# Minibinder mutations against a Dysgonomonas LOTUS domain protein

The target is the OST-HTH/LOTUS domain-containing protein from Dysgonomonas.

Target sequence: MGSGDTHETILQKESHIFDEAFDFFEKECVTFSELGFVLKKIYPQYKPRRYGCKTLGAIYEKLDKYEIIQPEKKGASYFVRKK

Starting minibinder: DDLEINSLRYDEEDDGEIYFVLDYVYNDQPGTLTYNVNTNTVTTNEDAEGVTFDDKNGTLTFKDAGFTIDFAADLANLSADELDKYADKIIDQV

Computed backbone of the complex, before any changes:
């Protein structure tokens, strides 16, 4: 059982970097590849595994203020939106 | 060499078609591509240098990263309930 420095605690302390990446685009809906592109620019040492995740998408799934939208047209890219 | 998979998910449409949707950053270029399992085809939202799909073998290659996904071969040996784990295995290879 982790305490103090769990992946969840680290994500809570550092969640602002994911907000910064999202807010860079100034639009309602942003794809994971767009977020990944900007995040690497502003935080090049970022790694998903620091937060217990294998991908950036998994990180946004854990952040309560965001929702992942599967478009009605199958095969289209998913996007992130603020709740 | 600088490939990050930001998301890999599969979707099943009402008619039984299955898609894998890959969101990535490759050589500082963001991209999305979709592999249709039923037709063995890839579509992309933009042409990316060094990212090719060989439809004869069902393989997707990121040339400079030396990374290849053998969709057709991999999926021939999987049941439907293994598709989520398959996506995870691809992510683990990067």

Structures and outcomes alike on this page are computed by a prediction model, not measured, and may not reflect real binding.

## 1. V25->A

According to the structural model, V25->A strongly decreases binding to the target compared with the starting design, which is the first baseline. V25 sits on the binder's second strand, where its side chain rests against G36 and F37 on a target helix. With A25 the model no longer places the binder with any confidence, so there are no new contacts to read. Alanine is smaller than valine and offers less hydrophobic surface to F37, which may be part of the reason. The baseline keeps V25.

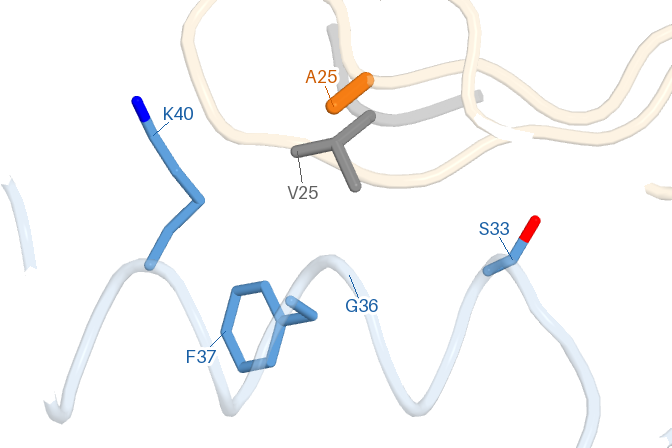
V25->A close-up, with the old side chain in gray, the new one in orange and target residues S33, G36, F37 and K40 in blue. The close-ups each come from a single predicted structure, whose polar contacts are dashed; the text goes by what most predictions agree on, which may be fewer bonds.

## 2. D11->Y

The D11->Y variant is predicted to bind more strongly than the baseline. D11 is on the binder's first strand, where it hydrogen-bonds to the target's Q70 and Y78 and also lies against Y78. Y11 gives up those hydrogen bonds but covers both residues with its larger side chain. Elsewhere, the binder's R9 gains contact with F32, and the backbone of its Y10 gains a hydrogen bond to Y78. A likely reason is that an aromatic side chain suits a neighbor like Y78 better than a small charged one. Y11 joins the baseline.

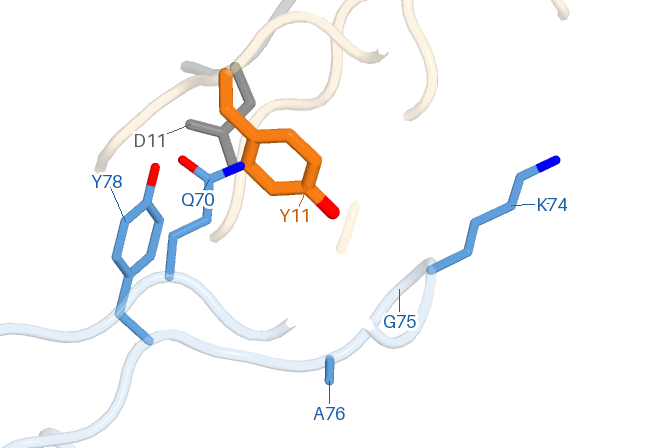
D11->Y close-up, with target residues Q70, K74, G75, A76 and Y78.

## 3. D88->E

Model says D88->E leaves the interface with the target about as strong as in the baseline. D88 is on the binder's second helix, at the edge of contact with the target's K54. The longer E88 reaches K54 and forms a salt bridge, pairing opposite charges, yet the prediction hardly moves. The gain may be small because the binder's D92, on the same helix, already pairs with K54 in the starting design. The baseline keeps D88.

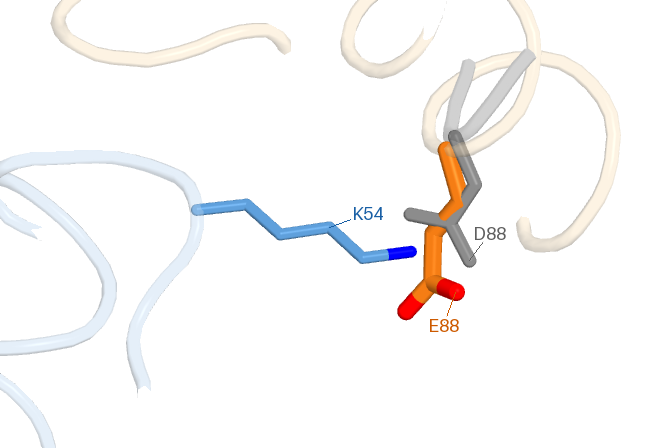
D88->E close-up, with target residue K54.

## 4. D2->E

In the prediction, the D2->E variant shows roughly unchanged binding to the target relative to the baseline. D2 lies in a loop near the start of the binder and forms a salt bridge with the target's K40. E2 carries the same charge on a longer side chain, but the model shows it making no lasting contact with the target. Losing the salt bridge costs little here, which suggests that this particular charge pair contributes little to the predicted binding. D2 stays in the baseline.

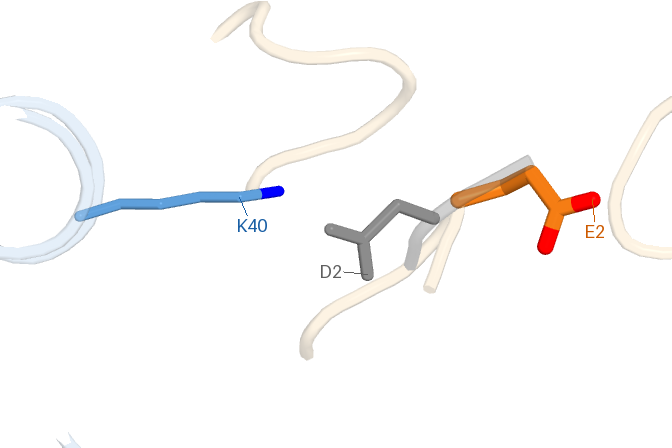
D2->E close-up, with target residue K40.

## 5. Y24->K

According to the structural model, Y24->K strongly decreases binding to the target compared with the baseline. Y24 is on the binder's second strand and has only marginal contact with the target's S33. With K24, the binder has no reliable predicted position on the target. So slight a contact does not explain so large a loss. The mutation does replace a large aromatic side chain with a charged one, which might disturb the binder itself, but the contacts cannot confirm that. The baseline keeps Y24.

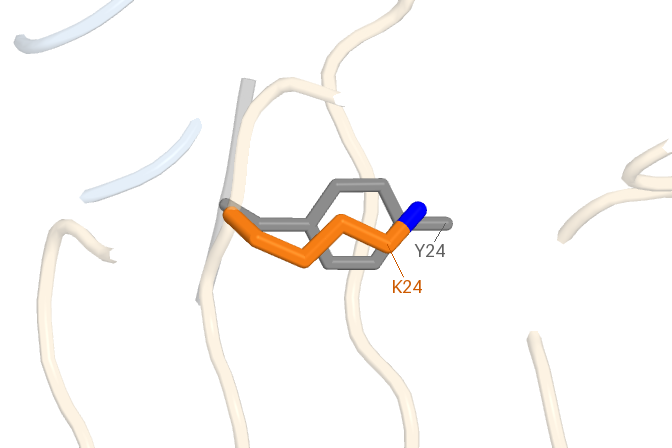
Y24->K close-up, with no target residue near enough to be drawn.

## 6. D81->A

The D81->A variant is predicted to bind less strongly than the baseline. D81 is on the binder's second helix and has no stable contact with the target, and neither does A81. The one recorded change is at a distance: the binder's R9 loses its contact with the target's F32. The mutation removes a negative charge, but nothing at the interface shows why that should matter, so the result remains unexplained. D81 stays in the baseline.

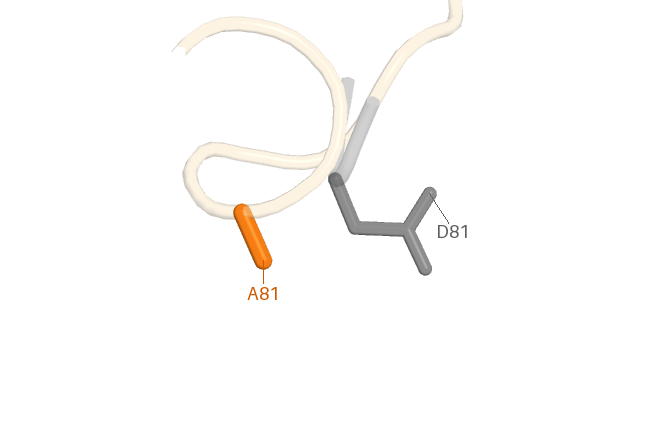
D81->A close-up, with no target residue near enough to be drawn.

## 7. D2->E, Y11->Q and D28->E

Model says the combination of D2->E, Y11->Q and D28->E greatly weakens the interface with the target compared with the baseline. In the baseline, the loop residues D2 and D28 both form salt bridges with the target's K40, while Y11 covers Q70 and Y78. The model cannot settle on a position for this candidate, so none of the replacements has contacts to read. D2->E made little difference alone, which points to Y11->Q, D28->E or the combination. Glutamine has no aromatic ring to set against Y78, a plausible contributor, but the mutations are not separated. None is carried forward.

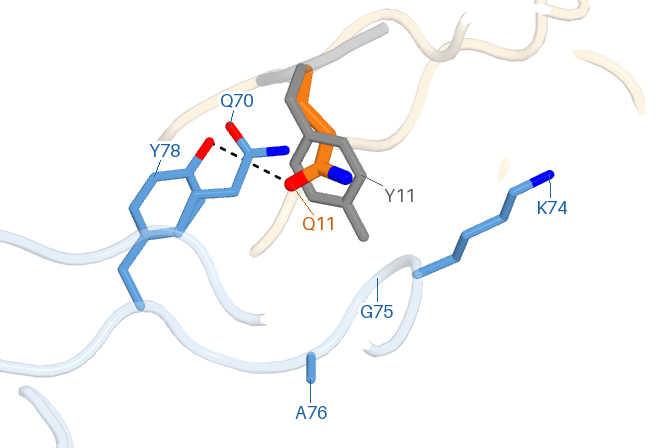
Y11->Q close-up, with target residues Q70, K74, G75, A76 and Y78.

## 8. N6->F, S7->M and T32->A

In the prediction, the candidate with N6->F, S7->M and T32->A shows reduced binding to the target relative to the baseline. On the first strand, N6 touches F32 and shares a backbone-to-backbone hydrogen bond with G57. F6 keeps both and adds contact with the target's G36 and L56. S7 also touches F32, whereas M7 turns to Y78. On the third strand, A32 still meets S77, as T32 did.

The losses are elsewhere: the binder's Y11 no longer covers Y78, Y10 loses its backbone hydrogen bond to that residue, and R9 leaves F32. M7 may compete with these neighbors for Y78, though the trial cannot assign the loss to any one mutation. The baseline is unchanged.

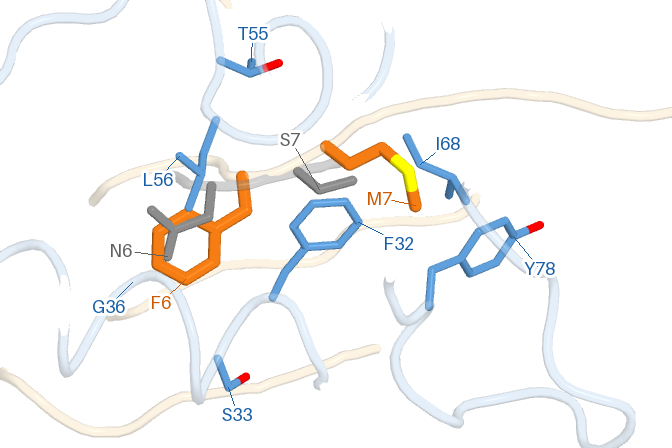
N6->F and S7->M close-up, with target residues F32, S33, G36, T55, L56, I68 and Y78.

## 9. E4->Q

According to the structural model, E4->Q strongly decreases binding to the target compared with the baseline. E4 is on the binder's first strand, with only slight contact with the target's Y46 and P48. Q4 leaves the model without a dependable position for the binder. Glutamine is about the same size as glutamate but has no charge, so the negative charge may matter, with the positively charged K40 nearby. The weak baseline contacts alone do not account for so large a drop. E4 stays in the baseline.

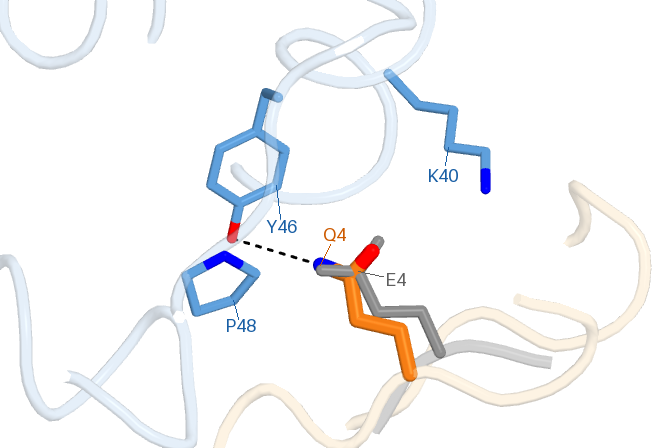
E4->Q close-up, with target residues K40, Y46 and P48.

## 10. Y19->F

The Y19->F variant is expected to bind more strongly than the baseline. Y19 is on the binder's second strand and lies against the target's K74. F19 keeps that contact, and the binder's Y11 additionally reaches P71. The mutation removes only a hydroxyl group, which had no recorded hydrogen bond to the target, so a less polar ring may simply suit this spot better. F19 joins the baseline.

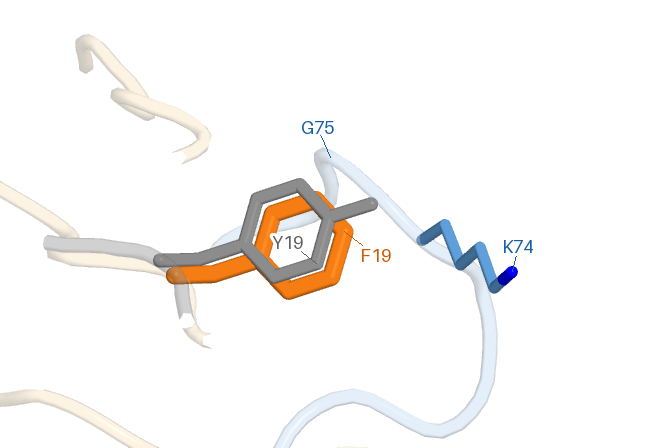
Y19->F close-up, with target residues K74 and G75.

## 11. N6->M, V42->G and N45->L

Model says the combination of N6->M, V42->G and N45->L strengthens the interface with the target compared with the baseline. N6 touches F32 and bonds to G57 through its backbone. M6 keeps both contacts and extends to G36 and L56. On the fourth strand, N45 has no stable target contact, while L45 meets A76 and S77. Position 42, on the same strand, has no stable target contact before or after.

Other binder residues shift too. E4 forms a salt bridge with K40, Y11 hydrogen-bonds to the backbone of A76, and F19 reaches G75, while V25 loses F37 and D28 loses K40. The added hydrophobic surface at positions 6 and 45 probably helps, but the three mutations are not tested apart. All three join the baseline.

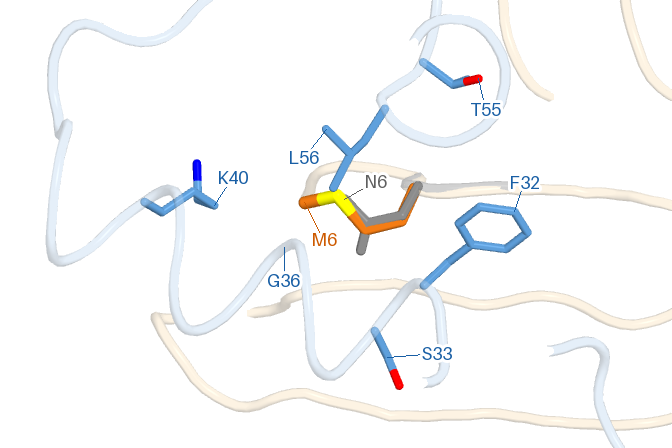
N6->M close-up, with target residues F32, S33, G36, K40, T55 and L56.

## 12. M6->A, Y11->R and D15->E

In the prediction, the candidate with M6->A, Y11->R and D15->E shows far weaker binding to the target than the baseline. A6 still touches F32 and keeps its backbone bonding, but loses the side-chain contacts with G36 and L56. R11 remains near Q70 and Y78 and hydrogen-bonds to the backbone of P71 and A76, while Y11 also lies against P71 and bonds to the backbone of G75. In a loop, D15 forms a salt bridge with K74 that E15 does not keep.

Lost hydrophobic contact at position 6 is one plausible cause, but the trial cannot rank the three mutations. None is carried forward.

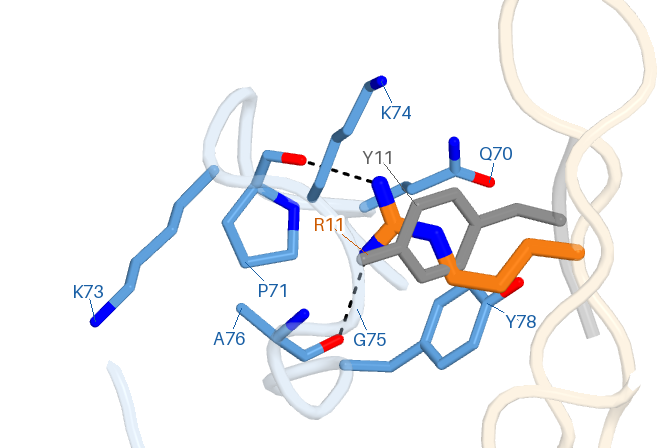
Y11->R close-up, with target residues Q70, P71, K73, K74, G75, A76 and Y78.

## 13. R9->K

According to the structural model, R9->K leaves binding to the target about the same as in the baseline. R9, on the binder's first strand, forms a salt bridge with the target's E61 and lies against F32, I68 and Y78. K9 keeps the salt bridge and the contact with Y78 but gives up F32 and I68. Both side chains are positively charged, and keeping the pairing with E61 may be what preserves the prediction. The baseline keeps R9.

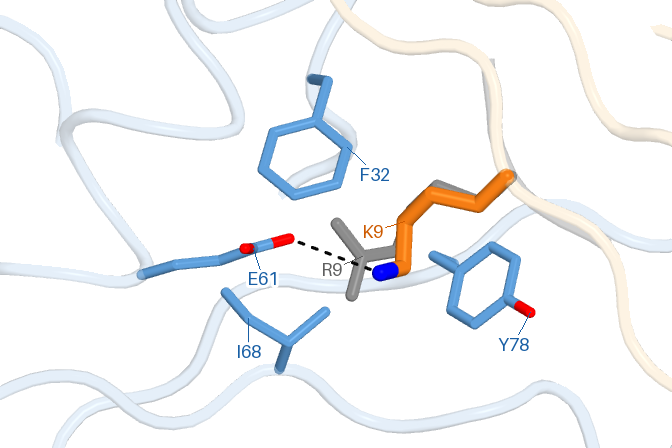
R9->K close-up, with target residues F32, E61, I68 and Y78.

## 14. L22->I

The L22->I variant is predicted to bind about as strongly as the baseline. L22 is on the binder's second strand and has no stable contact with the target, and the same is true of I22. The two side chains are both hydrophobic and equal in size, so a small effect is unsurprising. L22 stays in the baseline.

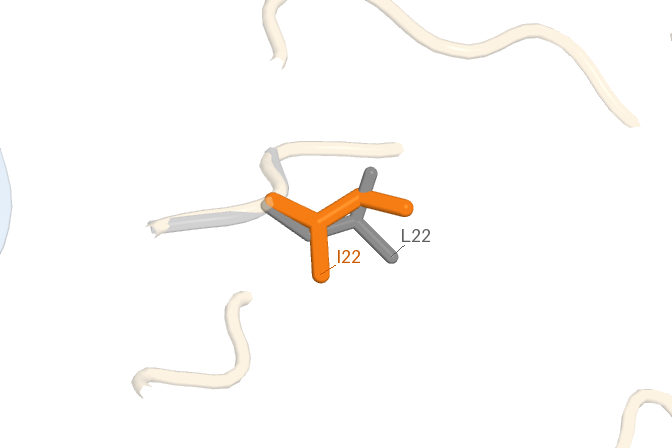
L22->I close-up, with no target residue near enough to be drawn.

## 15. T34->S

Model says T34->S strengthens the interface with the target compared with the baseline. T34 is on the binder's third strand, where it hydrogen-bonds to the backbone of the target's G75 and lies against that residue. S34 keeps the hydrogen bond but not the broader contact. Meanwhile, the binder's Y11 gains contact with G75, V21 loses Y78, and L45 loses S77. Serine keeps the hydroxyl group and is smaller, which may leave more room around G75. S34 joins the baseline.

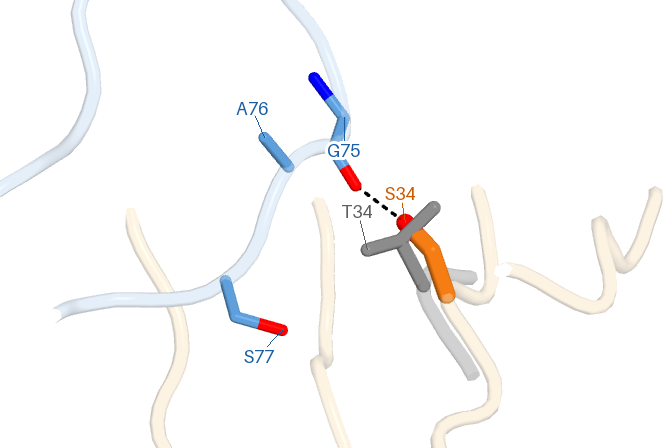
T34->S close-up, with target residues G75, A76 and S77.

## 16. R9->T

In the prediction, the R9->T variant shows reduced binding to the target relative to the baseline. R9 pairs with E61, hydrogen-bonds to the backbone of G57 and lies against F32, I68 and Y78. T9 retains only a faint contact with Y78. Nearby, the binder's Y10 loses its backbone hydrogen bond to Y78, and Y11 loses P71. Threonine is short and uncharged, so it cannot replace the salt bridge with E61, a likely reason for the drop. R9 stays in the baseline.

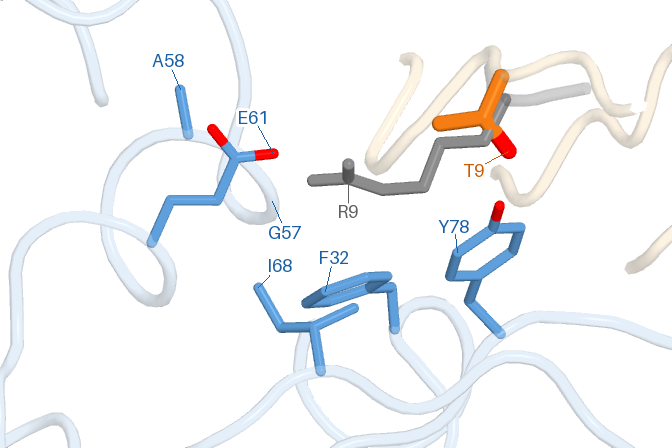
R9->T close-up, with target residues F32, G57, A58, E61, I68 and Y78.

## 17. E12->Y

According to the structural model, E12->Y leaves binding to the target about the same as in the baseline. E12 is on the binder's first strand, with a marginal contact with the target's Q70, and Y12 has much the same. The mutation exchanges a charge for an aromatic ring, but with so little contact either way, a small effect is reasonable. The baseline keeps E12.

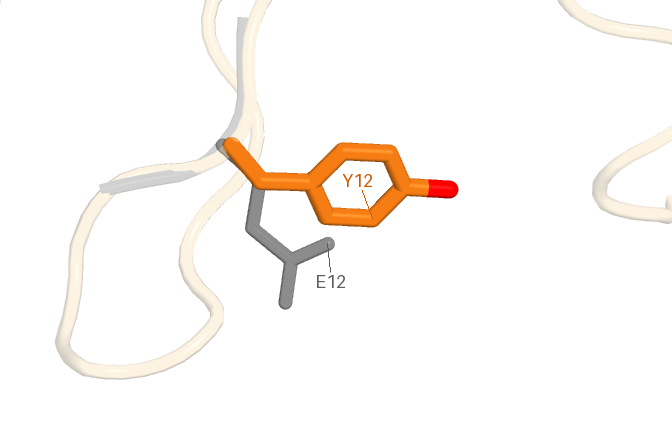
E12->Y close-up, with no target residue near enough to be drawn.

## The final design

The best design overall is the baseline reached with T34->S. It differs from the start by D11->Y, Y19->F, N6->M, V42->G, N45->L and T34->S, and its predicted binding is far better.

Final minibinder: DDLEIMSLRYYEEDDGEIFFVLDYVYNDQPGTLSYNVNTNTGTTLEDAEGVTFDDKNGTLTFKDAGFTIDFAADLANLSADELDKYADKIIDQV

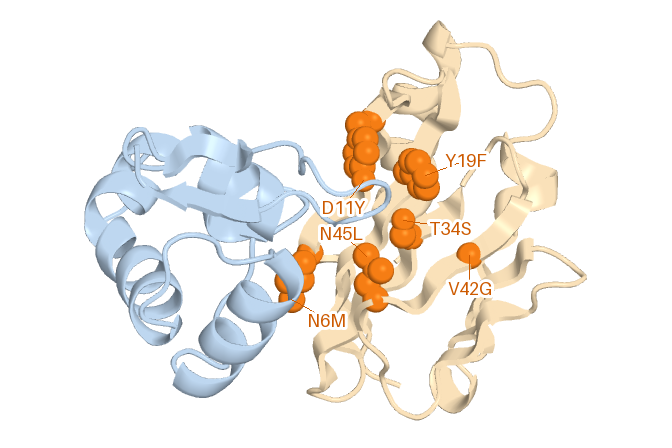
The whole final complex, with the target in pale blue, the binder in pale orange and the side chains that differ from the start as orange spheres.

## What this target wants from a binder

The predictions favor a binder whose first strand carries much of the interface. Position 6 faces F32, G36 and L56 and appears to want a flexible hydrophobic side chain such as methionine. Alanine and phenylalanine there both appear in weaker candidates, but always alongside other mutations. Position 9 wants a positive charge to pair with E61: arginine and lysine are predicted to be about equal, and threonine worse. Position 11 favors tyrosine, near Q70, P71, G75 and Y78. It is predicted to improve on aspartate, while glutamine and arginine were tried only in combinations that did poorly. Glutamate is worth keeping at position 4, where losing the charge is predicted to be very costly.

On the second strand, position 25 seems to need more hydrophobic bulk than alanine provides, and position 19 favors phenylalanine against K74 and G75. On the third, serine at position 34 keeps a hydrogen bond to the backbone of G75 with little bulk. Leucine at position 45 may help through A76, though its effect was never isolated.

Salt bridges need judgment. The target's lysines invite negative charges, yet adding one to K54 or losing the one from D2 to K40 barely changes the prediction. It also seems wise to leave Y24 and D81 alone: changing either is predicted to hurt, for reasons the interface contacts do not show.